Tuning a minibinder against a recombinase-family protein

The target was a protein from Azospirillaceae that contains a resolvase/invertase-type recombinase catalytic domain. Its site was a mostly helical surface, where a run of hydrophobic side chains lay beside several charged ones.

Target sequence: MLVGYARTSTHDQVAGFEDQIEHLKRLGVEKVFAEQASAVGDRPQLASCLDFLREGDTLIVTRLDRLCRSTAHFCEVFDRLERKGAAIRVLDLGIDTSSPTGRMVAEIVVAVAAFERRLLLERQRVGIAAAKAQGKYRGRAPTARRRFAEVIELRRAGVLPAEIAIRLGISRSSVFRALREAKASAMP

Starting binder, a helical design of 64 residues: SIEEQFEILKEQIEKALRNYLKSGDSDKEEAYRLIKKVLERAADRLPDYSESAFDNIYKSILKI

A model of the two together, with the target as the first chain:
């Protein structure tokens, strides 16, 4: 059975939400779980969707960020579907675990996600240890550059900007500035 | 270490490609293109790590 999941985070994105659902229906999706929810909040339709899927079913999403709040979340969903014998298709990444090519891509995406998580945890552990061992001030110019890098890493790992500010001990405006500069430089 | 994490990633990607190539009717050039795309997206998410580390992984993949 082909099962779709669609999500929008705000009322302002209603047109994009309808486009997701129409795209899924054109692919022959028989059942669509749809909701307006943030990636990090309660997502009851996602929970129902994952419970509904059985062996031989295929979950289809138009974009990875509609399904998952982070790379760690994707790994959890992928592992759960593998245990159920269900396939996943992520259209924007060309992931389709029902084909040898799509399975290779999915395995590599999972490996990259696990790698990113290990790097994030390594950086958190070093930062916590450094703060604990030394409460004293270090030079600020190199620190400012390091904080931009750390902001970008945490955001890509799925940490919310407000939480990034708390973890790094910097202002929320500094976090938003770093993210704004990174978006301007990283043109897909 | 960070170097060890890159080596683990490289090994995992190489394994996935080798398994794919065993599947028969595999398309090696398509596989390289898709792997490059995934690695480029990863590099965009990790701008402080040298793009050369990801490029070195890709160059190793091309030898398969």
């Amino acid at each position: 059975m082909l099962v779709g999941y669609a999500r929008t985070s705000t009322h302002d994105q209603v047109a994009g939400f309808e486009d997701q659902i129409e795209h899924l229906k054109r692919l022959g999706v028989e059942k669509v779980f749809a909701e307006q929810a943030s990636a990090v909040g309660d997502r009851p339709q996602l929970a129902s969707c994952l419970d509904f899927l059985r062996e031989g079913d295929t979950l289809i999403v138009t974009r990875l960020d509609r399904l998952c709040r982070s790379t760690a979340h994707f790994c959890e969903v992928f592992d759960r579907l593998e245990r159920k014998g269900a396939a996943i298709r992520v259209l924007d990444l060309g992931i389709d675990t029902s084909s040898p090519t799509g399975r290779m891509v999915a395995e590599i995406v999972v490996a990259v996600a696990a790698f990113e998580r290990r790097l994030l945890l390594e950086r958190q552990r070093v930062g916590i240890a450094a703060a604990k061992a030394q409460g004293k001030y270090r030079g600020r110019a190199p620190t400012a550059r390091r904080r931009f890098a750390e902001v970008i890493e945490l955001r890509r790992a799925g940490v919310l900007p407000a939480e990034i500010a708390i973890r790094l001990g910097i202002s929320r405006s500094s976090v938003f500035r770093a993210l704004r500069e990174a978006k301007a430089s990283a043109m897909p | 270490s960070i170097e060890e994490q890159f080596e683990i990633l490289k090994e995992q990607i190489e394994k996935a490609l080798r398994n794919y190539l065993k599947s028969g009717d595999s398309d090696k050039e398509e596989a390289y293109r898709l792997i490059k795309k995934v690695l480029e997206r990863a590099a965009d998410r990790l701008p402080d790590y040298s793009e050369s580390a990801f490029d070195n992984i890709y160059k190793s993949i091309l030898k398969i």

All structures and shifts in binding described here were computed, and none was checked by experiment. Each candidate was built from, and compared with, the best design up to that point, called the working design.

The first candidate carried L34->R/R41->Y, and its predicted binding was stronger. Both positions lay in the binder's second helix. L34 had rested against target V105; arginine kept that contact, reached target T101 and hydrogen-bonded to the backbone of target G94. At position 41, arginine had touched target L93, whereas tyrosine also met L64 and T71, a largely nonpolar patch that plausibly suited a ring. The pose shifted too, bringing binder I8 against target R118 and binder A42 against target V112, while binder S23 left target P100. Neither change could be credited alone, and both entered the working design.

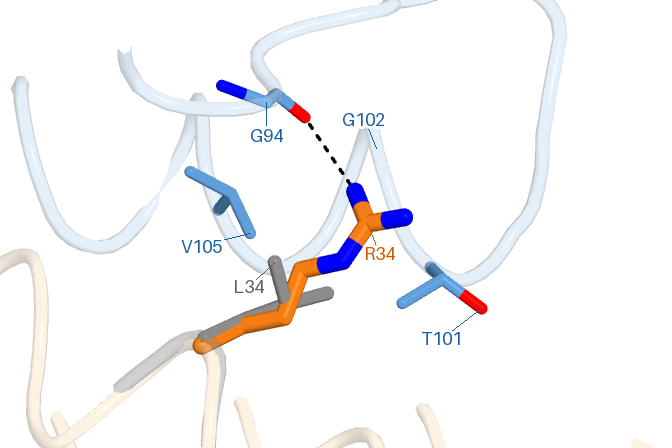
L34->R near target G94, T101 and V105, with the old side chain in gray, the new one in orange and target residues in blue. Here and below, any dashes link polar atoms that lie close in one sampled model; only those that persist from model to model count as bonds in the text.

S26->V left predicted binding about the same. Neither serine nor valine at this loop position made steady contact with the target, so the added hydrophobic surface had no evident partner. Binder Y41 lost its contact with target L64, and the change was not kept.

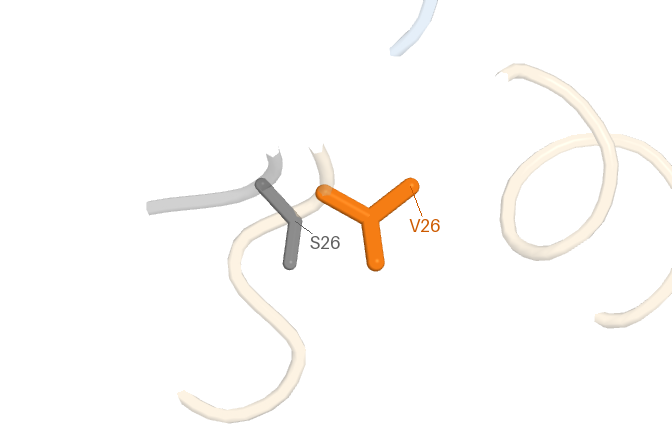
S26->V, with no target residue close enough to be drawn.

With D48->M, predicted binding was essentially unchanged. The loop aspartate had formed a salt bridge with target R123 and a backbone-to-backbone hydrogen bond with target L160, while methionine only grazed R123. Those polar links apparently added little, as is common for exposed ones that compete with water. D48 stayed.

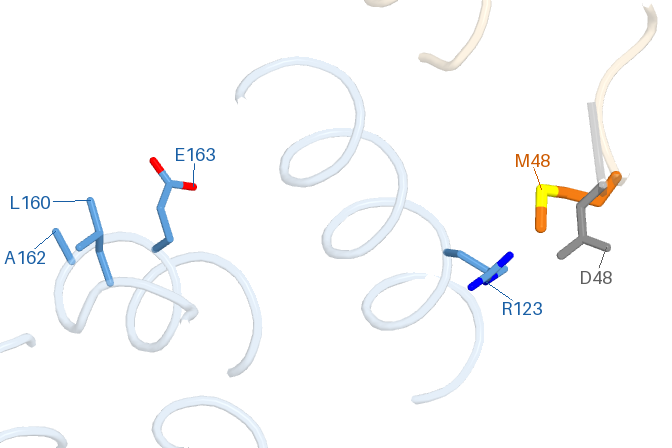
D48->M with target R123, L160, A162 and E163.

The pair Q5->H/A31->G made no real difference to predicted binding. In the first helix, histidine lay against target F115, R118 and L119 as glutamine had, but lacked its hydrogen bond to R118. In the second, glycine gave up most of alanine's contact with target M104. These small losses seemed tolerable, but the pair was set aside.

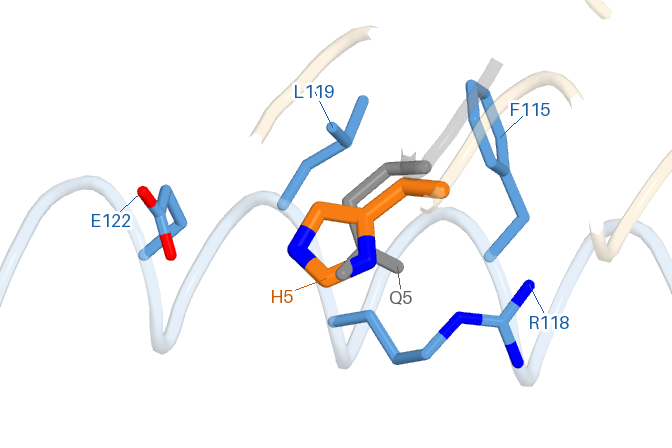
Q5->H beside target F115, R118, L119 and E122.

Predicted binding also held level after I35->V. The second-helix isoleucine had leaned on target M104 and I108, which valine, one carbon smaller, scarcely reached. Close packing from this position therefore seemed dispensable, though the working design retained I35.

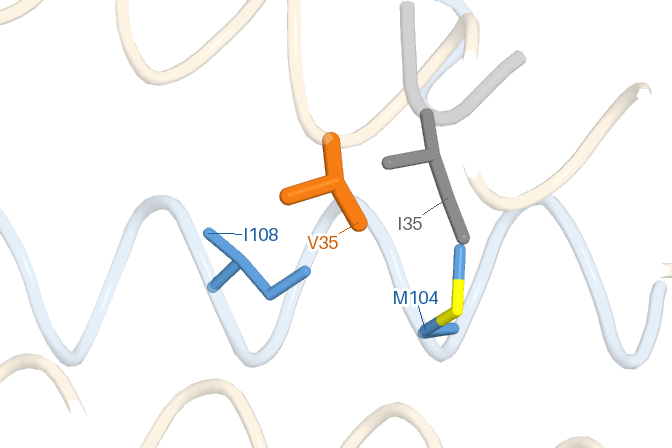
I35->V facing target M104 and I108.

The next candidate, L9->V/Q12->Y, had much weaker predicted binding. In the first helix, L9 had nestled among target A111, V112 and F115, and Q12 had touched A111. The variant could not be placed reliably on the target, so its contacts were unknown. Valine is shorter than leucine and less suited to a helix, and tyrosine may have been too bulky opposite A111. Either or both could have been responsible, and both were discarded.

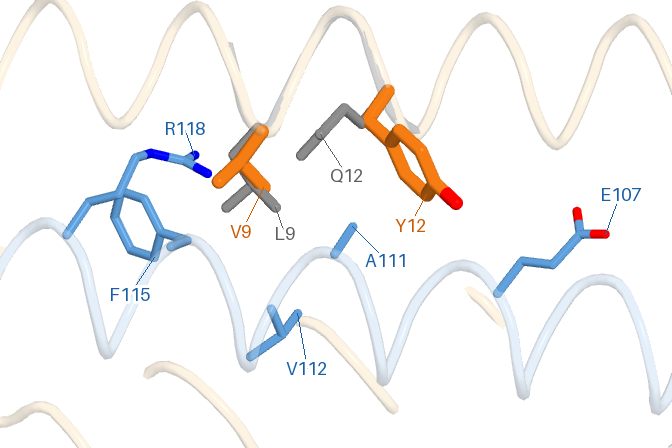
L9->V/Q12->Y laid onto the earlier pose, with target E107, A111, V112, F115 and R118.

For Q5->Y/A31->G, predicted binding was comparable to that of the working design. Tyrosine stayed against target F115 and R118, traded L119 for E122 and lost the hydrogen bond to R118, while glycine again only brushed target M104. In a shifted pose, binder L17 met target M104 and binder S23 met target P100, but binder Y41 left target L64. The gains and losses may have cancelled, and neither change was adopted.

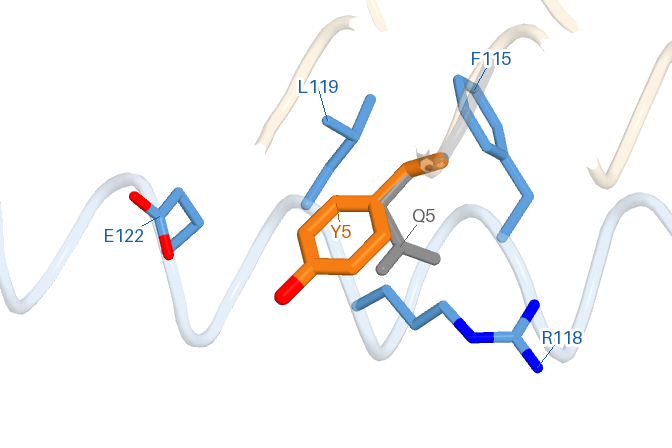
Q5->Y near target F115, R118, L119 and E122.

F6->H had little effect on predicted binding. The first-helix phenylalanine had sat against target F115, which the more polar histidine hardly touched. Binder Q5 also lost target L119, and binder Y41 lost target L64. Other binder residues around F115 may have cushioned the loss. F6 remained.

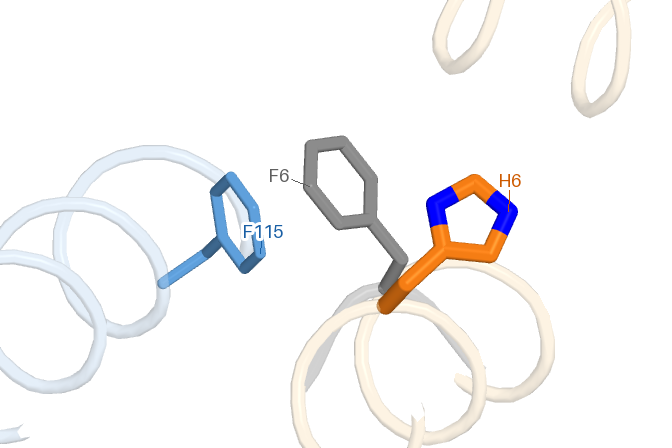
F6->H next to target F115.

Predicted binding became stronger with Q5->H/N19->K/E30->M/Y49->L. Histidine preserved the contacts with target F115, R118 and L119, and hydrogen-bonded to E122 instead of R118. Farther along the first helix, N19 had lacked a steady partner, but lysine formed a salt bridge with target E107. Position 30 in the second helix only skimmed target T101 before and after. In the loop, Y49 had touched target L119, whereas leucine settled on F115. The pose shifted, and binder R34 lost its hydrogen bond to target G94. The new charge pair was a plausible contributor, although this candidate isolated none of its changes. All four were carried forward.

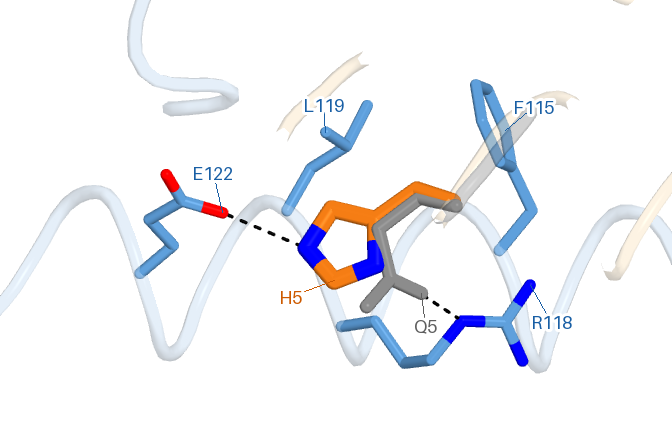
Q5->H with the old binder laid onto the new pose, beside target F115, R118, L119 and E122.

Combining I8->S/Q12->W/Y41->V/D48->S made predicted binding far weaker. In the working design, I8 had contacted target R118, Q12 target A111, and Y41 target L64, T71 and L93; D48 by then had no steady partner. No dependable pose emerged for the variant. Shrinking positions 8 and 41 may have removed useful packing, and a large ring at position 12 had again accompanied a steep drop, but the causes could not be separated. The candidate was dropped.

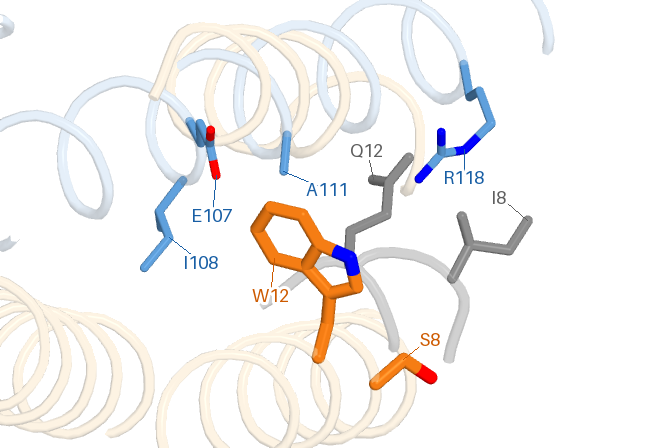
I8->S/Q12->W laid onto the earlier pose, with target E107, I108, A111 and R118.

D48->W brought no appreciable change in predicted binding. Where aspartate had made no steady contact, tryptophan just reached target R123 in a shifted pose. Like methionine before it, it apparently found nowhere to bury itself, and it was not retained.

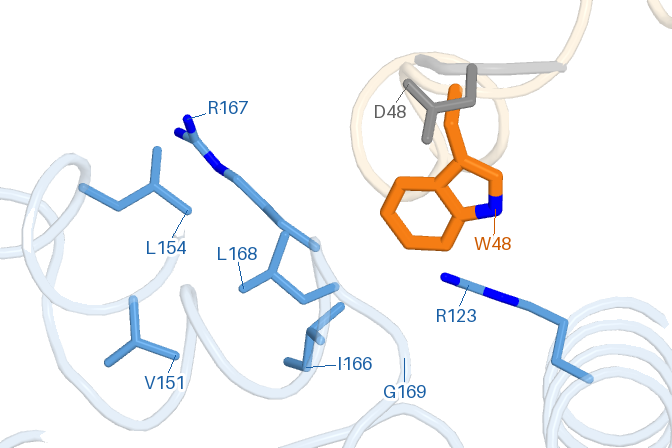
D48->W with target residues including R123, V151, L154 and I166.

After L49->H, predicted binding stayed much as it was. Leucine's contact with target F115 disappeared and histidine found no lasting replacement, suggesting that this loop contact mattered little. L49 was kept.

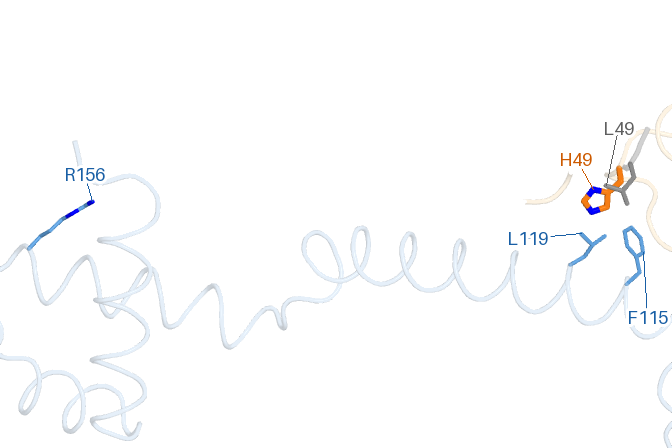
L49->H near target F115, L119 and R156.

The reversal L49->Y likewise gave similar predicted binding. Tyrosine left target F115 and only grazed R123, and binder H5 lost its hydrogen bond to target E122. This implied that neither leucine nor that bond was essential to the earlier four-change gain. The working design stood.

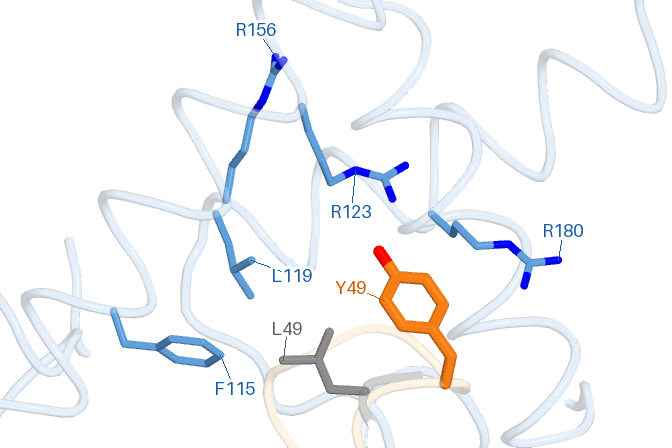
L49->Y with target F115, L119, R123, R156 and R180.

A16->I produced stronger predicted binding. From the first helix, alanine had reached only target I108, while isoleucine spanned M104, E107 and I108. Binder I35 lost its contact with target M104. Because the change came alone, the gain belonged to it, probably because the larger hydrophobic side chain filled space that alanine had left open. It joined the working design.

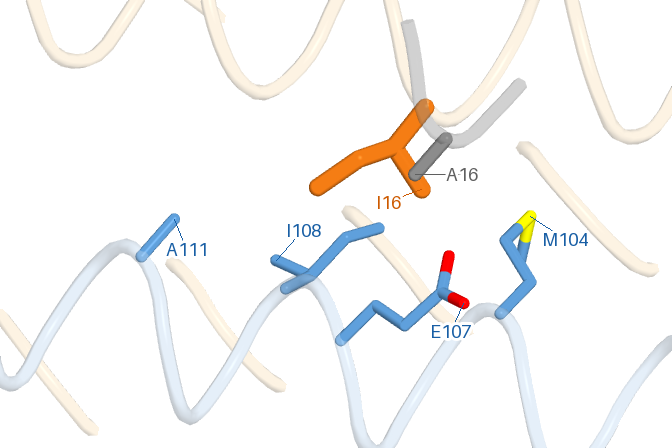
A16->I among target M104, E107, I108 and A111.

With H5->W/I16->Q/A31->G/L49->Q, predicted binding was much weaker. H5 had engaged target F115, R118, L119 and E122, and I16 had covered target M104, E107 and I108; A31 had touched target M104, and L49 target F115. The variant had no trustworthy pose to compare. Polar glutamine at position 16 was a reasonable suspect, since glycine at 31 and other residues at 49 had been tolerated, but tryptophan's bulk or the combined losses could also have mattered. None of these changes was kept.

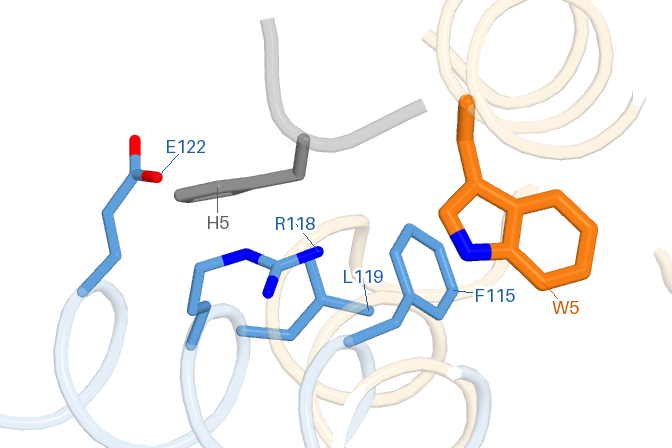
H5->W laid onto the earlier pose, with target F115, R118, L119 and E122.

The best design overall carried Q5->H/A16->I/N19->K/E30->M/L34->R/R41->Y/Y49->L. Its predicted binding was far stronger than that of the starting binder, and its interface was modelled with confidence.

Final sequence: SIEEHFEILKEQIEKILRKYLKSGDSDKEMAYRRIKKVLEYAADRLPDLSESAFDNIYKSILKI

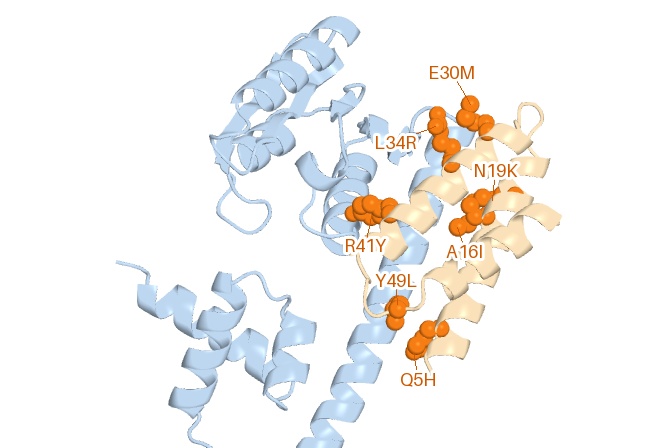
The final complex, with the target in pale blue, the binder in pale orange and side chains that differ from the start as orange spheres.

Against this target, the predictions favored hydrophobic coverage of the helical strip running from M104 to F115. Binder L9, I13, I16, Y20, V38 and A42 supplied much of it, and isoleucine at 16 was the only change shown to help on its own. Around that core, they favored designs with arginine at 34 near target G94 and V105, tyrosine at 41 against target L64 and L93, and lysine at 19 opposite target E107, though each arrived with other changes. Binder position 5 accepted glutamine, histidine or tyrosine, and the single changes at 6, 26, 35, 48 and 49 made little difference. The predictions disfavored combinations that put a large aromatic at binder position 12 while shortening L9, or I8 and Y41, and one that paired a polar residue at 16 with tryptophan at 5.